Q: How does a nanobody grip a site where greasy side chains lie among charged ones? The target is holo-[acyl-carrier-protein] synthase from a Bacillota bacterium, whose helices mix phenylalanines with arginines, lysine and glutamate beside a glycine-rich loop.

Target: MIHAGGLGVTFGIGVDVVDLPRIAKVLERFPQRFPERILSPREMDYCQRGRNFLGALAGRFAAKEAVMKALGVGLGQGISWQDIEILNENTGRPVVYLHGGLKTMAAKLGVGTILISISHGEVCAVAQALALRSGVGEI

Starting nanobody: EVQLVESGGGLVQTGDSLRLSCAASGSIYGALWSAWFRQAPGKQRELVARVDKDGNLNYADFAKVRFTISRDTAKQTVYLQMSSLRPEDTAVYYCAVSDLVGNYWGQGTQVTVSS

A: It has to cover nonpolar surface without stranding charges. All structures and outcomes here are computed predictions, and none comes from an assay. Numbering runs sequentially along each chain, not by an antibody scheme. Each mutant is compared with the parent sequence, the best design so far.

Q: What does R50E do? The binder's Arg50, in CDR2, lies against the target's Gly74 and hydrogen-bonds to its Leu75 backbone.

A: It scores above the parent sequence and is carried forward. Glu50 only grazes the target's Gly76, which the binder's Trp33 now touches too. With contacts also lost elsewhere, the gain has no clear structural explanation.

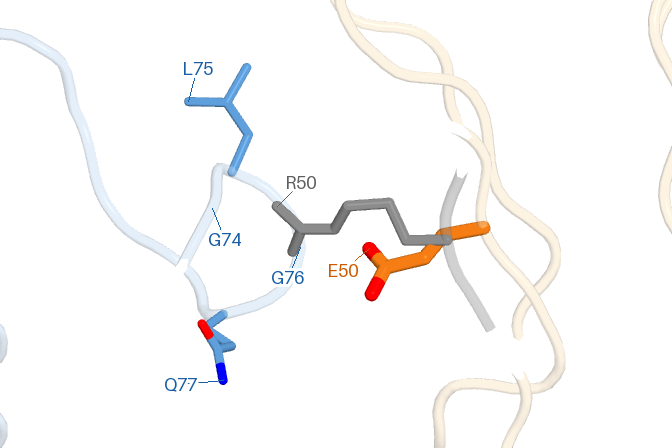
R50E beside target residues Gly74 to Gln77, with the old side chain gray, the new one orange and the target blue. These views use one predicted model apiece and draw its polar contacts as dashes; a bond that most other predictions lack is treated as absent in the text.

Q: And L100F+V101Y, in CDR3? Leu100 rests on the target's Val26, Phe34 and Phe61, and Val101 on its Phe30 and Phe34. Their backbones hydrogen-bond to its Arg37 and Arg33, respectively.

A: This mutant scores far below the parent sequence. Phe100 keeps leucine's partners and adds the target's Ile23, while Tyr101 hydrogen-bonds to Arg33 but leaves Phe34. The rings may be too bulky, though neither can be blamed alone.

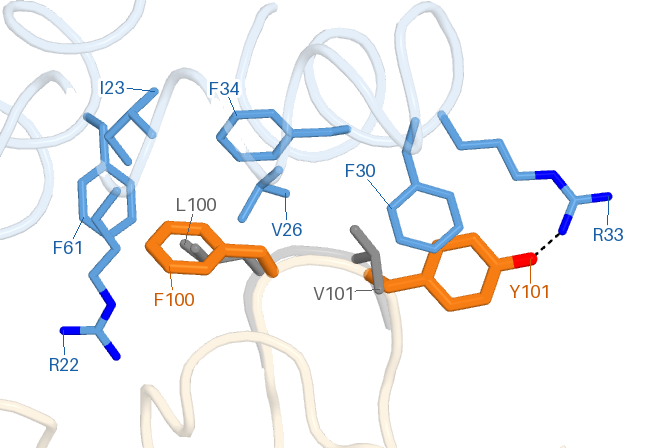
L100F+V101Y with the target's Ile23, Val26, Phe30, Arg33, Phe34 and Phe61.

Q: What about L100S+V101L, replacing the same two nonpolar contacts?

A: It scores far below, and the prediction cannot place the binder reliably. Small, polar serine probably leaves the target's hydrophobic patch uncovered, but Leu101 may contribute.

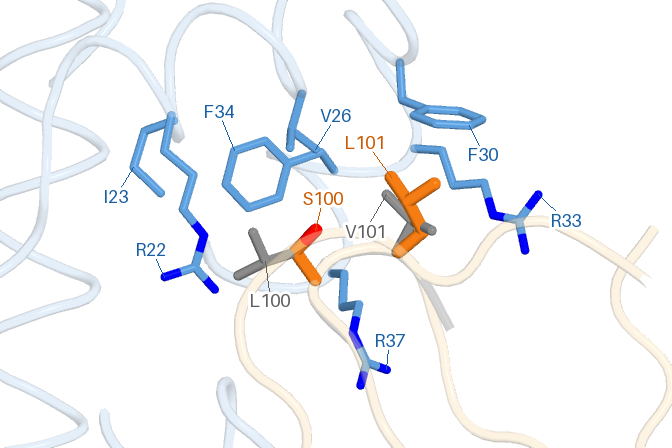
L100S+V101L laid onto the earlier pose, near the target's Val26, Phe30 and Phe34.

Q: How does Y29L+V101E fare? Besides Val101, it replaces CDR1's Tyr29, which touches the target's Arg29 and Phe30 and hydrogen-bonds to that arginine.

A: Far below the parent sequence is where it scores. Leu29 just brushes the target's Arg22. Glu101 forms a salt bridge with its Arg29 and stays on Phe30 but loses Phe34. The ion pair apparently cannot repay what the two mutations give up.

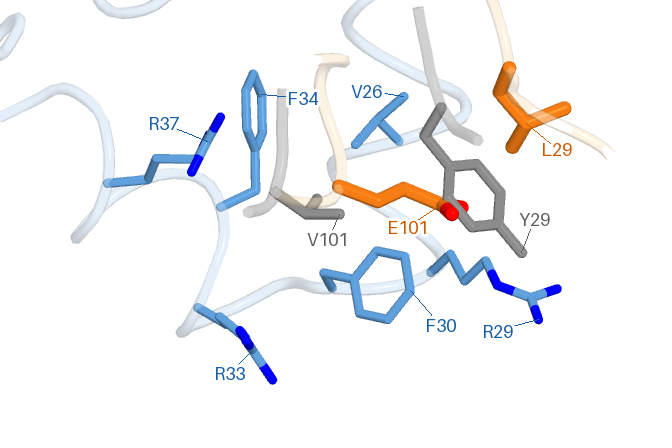
Y29L+V101E with the target's Val26, Arg29, Phe30 and Phe34.

Q: Consider L32I+V101I. CDR1's Leu32 sits against the target's Phe61 and Trp81, and Val101 against its Phe30 and Phe34.

A: The pair scores above the parent sequence, and both are kept. Ile32 has the same partners, Ile101 adds contact with the target's Arg33, and the binder's Glu50 bonds to the Gly76 backbone. Slightly reshaped aliphatic side chains may fit more snugly, but the credit cannot be divided.

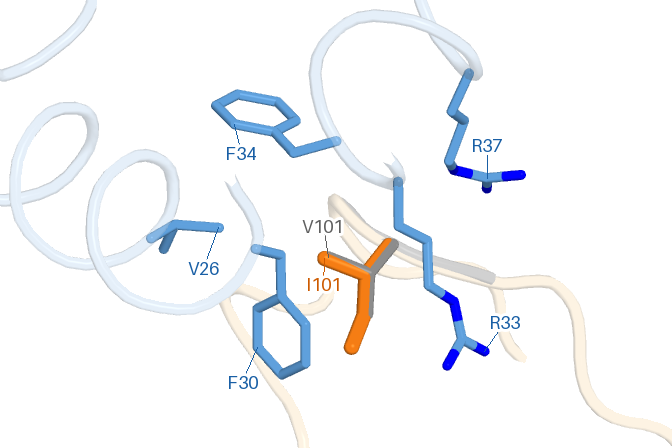
V101I among the target's Phe30, Arg33 and Phe34.

Q: What happens with A31F? Ala31, in CDR1, makes no lasting contact with the target.

A: It scores about level, so the parent sequence stays. Phe31 finds no partner either, which probably explains the indifference.

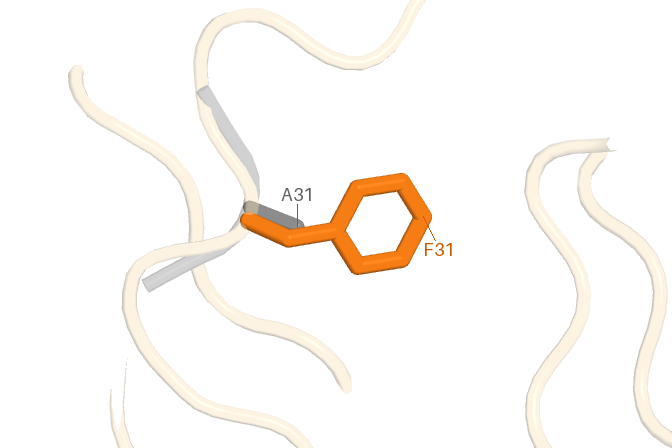
A31F, with no target residue close enough to draw.

Q: And L100P alone, replacing the leucine on the target's Val26, Phe34 and Phe61?

A: That scores below the parent sequence. Pro100 retains Phe34 and the backbone bond to Arg37 but loses Val26 and Phe61. Its compact ring seems too short to span the patch.

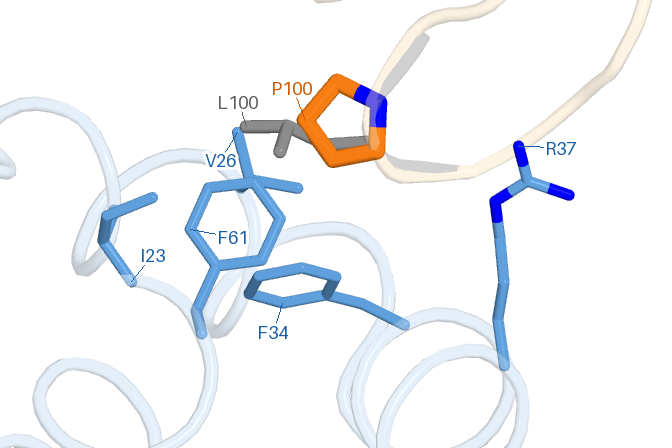
L100P with the target's Val26, Phe34, Arg37 and Phe61.

Q: What of I101Q? Ile101 touches the target's Phe30, Arg33 and Phe34.

A: Glutamine scores below isoleucine. It stays against Phe30 and hydrogen-bonds to Arg33 but loses Phe34, as tyrosine and glutamate do. This spot likely prefers an aliphatic side chain to a polar tip.

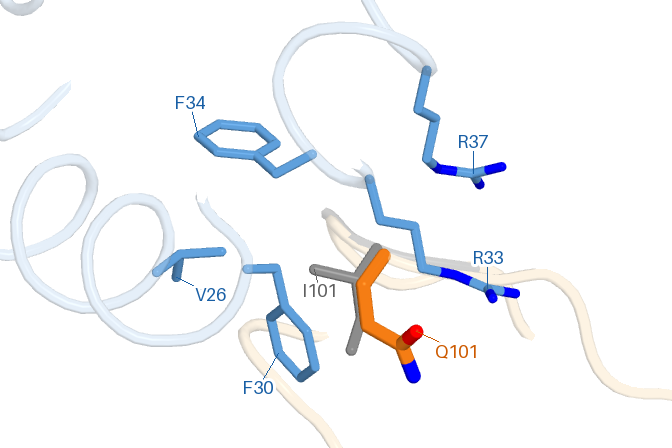
I101Q near the target's Phe30, Arg33 and Phe34.

Q: How about G102F+N103D? In CDR3, both Asn103 and the Gly102 backbone hydrogen-bond to the target's Arg37.

A: This mutant scores above the parent sequence and replaces it. Phe102 lies against the target's Phe30 and Arg33, Asp103 forms a salt bridge with Arg37, and the binder's Glu50 gains contact with Gly74 and the Leu75 backbone. Added ring contact and charge pairing are both plausible causes, and neither is isolated.

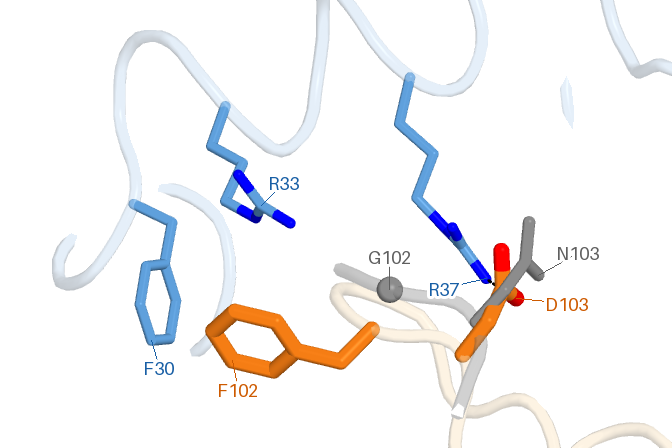
G102F+N103D with the target's Phe30, Arg33 and Arg37.

Q: What does I32T do, where isoleucine meets the target's Phe61 and Trp81?

A: It scores below the parent sequence. Thr32 merely skims those rings and the target's Glu65. Threonine is branched like isoleucine, so its smaller size and hydroxyl are the likely cost.

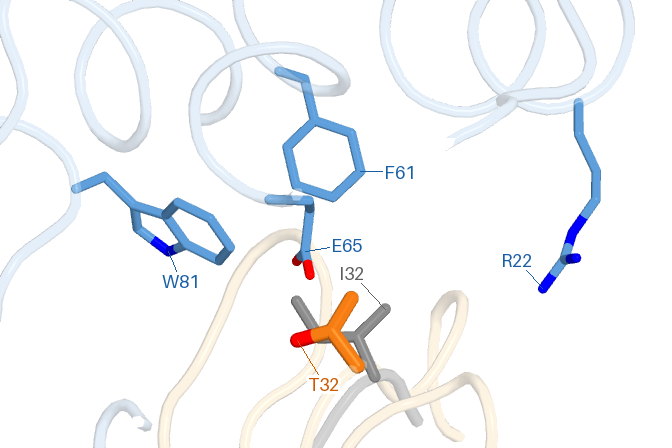
I32T beside the target's Phe61, Glu65 and Trp81.

Q: And W33M+L100M? CDR1's Trp33 covers the target's Leu75 and Gly76, while Leu100 occupies the Val26, Phe34 and Phe61 patch.

A: Together they score far below. Met33 has no stable partner, and Met100 leaves Phe61 for the target's Phe30, Arg33 and Arg37 while keeping Val26 and Phe34. Losing the broad indole against the loop may be costly, though the shift at 100 could matter too.

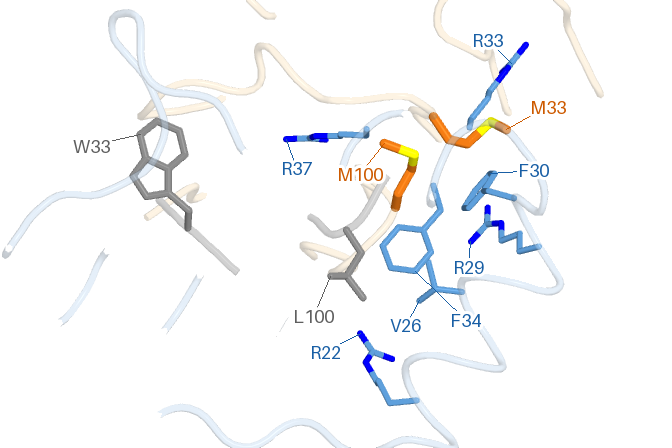
W33M+L100M with the target's Val26, Phe30, Arg33, Phe34 and Arg37.

Q: What about D54Y? CDR2's Asp54 forms a salt bridge with the target's Lys69 but sits near its similarly charged Asp16.

A: The mutant scores far below the parent sequence. Tyr54 hydrogen-bonds to the target's Asp16 and Glu65 and touches Lys69, but the salt bridge is gone, and the binder's Ile32 slips off Phe61. A small acid apparently suits this spot despite the nearby repulsion.

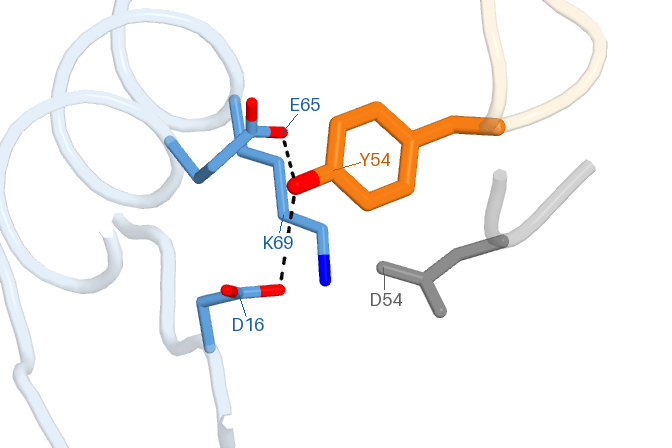
D54Y among the target's Asp16, Glu65 and Lys69.

Q: How does S98W+D99K fare? In CDR3, Ser98 lightly contacts the target's Arg37, and the Asp99 backbone hydrogen-bonds to it.

A: It scores far below, with the binder in a different pose. Trp98 meets the target's Arg29 and Phe30, and Lys99 holds on to nothing. Bulk, or positive charge near the target's arginines, may upset the original arrangement.

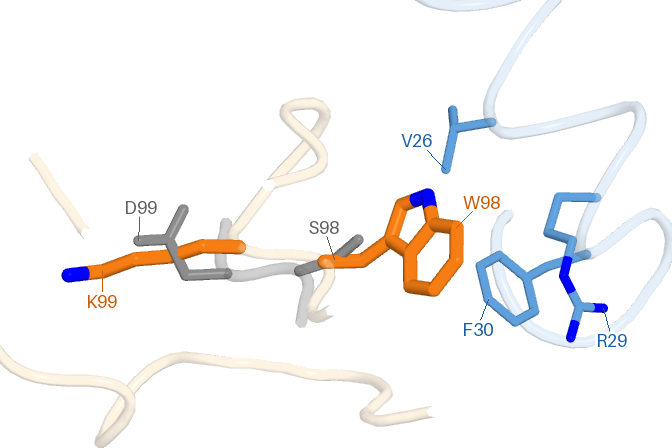
S98W+D99K with the old binder laid onto the new pose, near the target's Val26, Arg29 and Phe30.

Q: And L57T+L100M? CDR2's Leu57 has no consistent partner, and Leu100 touches the target's Val26, Phe34 and Phe61.

A: It scores about even with the parent sequence, which is retained. Thr57 stays clear of the target, while Met100 keeps leucine's partners and adds Ile23. Methionine seems tolerable here, pointing to W33M as the likelier problem in the earlier pair.

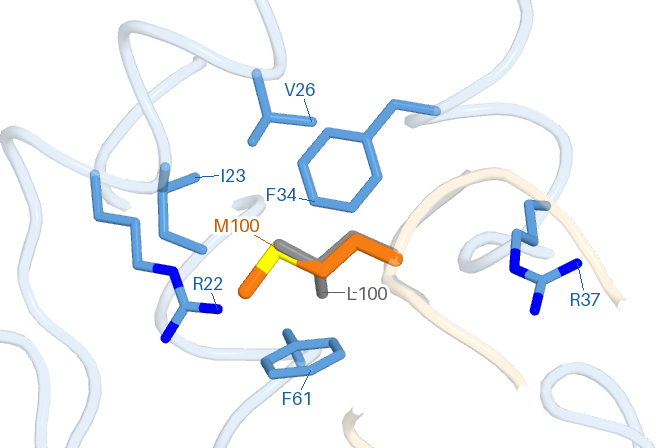
L100M with the target's Ile23, Val26, Phe34 and Phe61.

Q: What does G30R+K53Q do? CDR1's Gly30 makes no regular contact. CDR2's Lys53 forms a salt bridge with the target's Asp16 and touches its Glu65, near the positive Lys69.

A: This scores far below the parent sequence, and no dependable binding pose emerges. Removing the lysine from its acidic neighbours is a plausible cause, but replacing glycine could also distort CDR1.

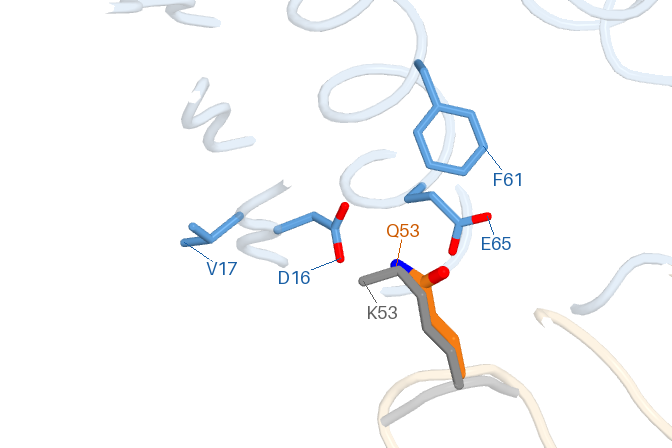
K53Q laid onto the earlier pose, near the target's Asp16 and Glu65.

Q: Which design is best overall?

A: The one carrying L32I+R50E+V101I+G102F+N103D. It scores far above the start, with a confidently predicted interface.

Final nanobody: EVQLVESGGGLVQTGDSLRLSCAASGSIYGAIWSAWFRQAPGKQRELVAEVDKDGNLNYADFAKVRFTISRDTAKQTVYLQMSSLRPEDTAVYYCAVSDLIFDYWGQGTQVTVSS

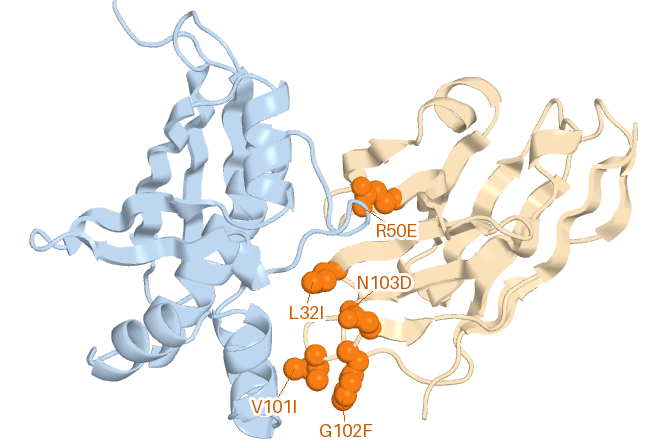
The final complex, target pale blue and binder pale orange, with side chains that differ from the start as orange spheres.

Q: What does this target want from a binder?

A: The predictions favor aliphatic side chains on its aromatic surfaces: binder Ile32 against Phe61 and Trp81, Leu100 or perhaps methionine against Val26, Phe34 and Phe61, and Ile101 against Phe30 and Phe34. Binder rings appear to suit the neighbouring surfaces, with Trp33 on the target's Leu75 and Gly76 and Phe102 on its Phe30 and Arg33.

They also favor paired charges, with binder Lys53, Asp54 and Asp103 meeting the target's Asp16, Lys69 and Arg37, respectively, and glutamate over arginine at binder position 50, beside the loop backbone. Support for Trp33, Lys53, Phe102 and Asp103 comes only from double mutants.

The predictions argue against shorter or polar side chains at binder positions 32, 100 and 101, aromatic rings at 100 and 101 together, bulk plus positive charge at 98 and 99, and trading Asp54's salt bridge for tyrosine's hydrogen bonds.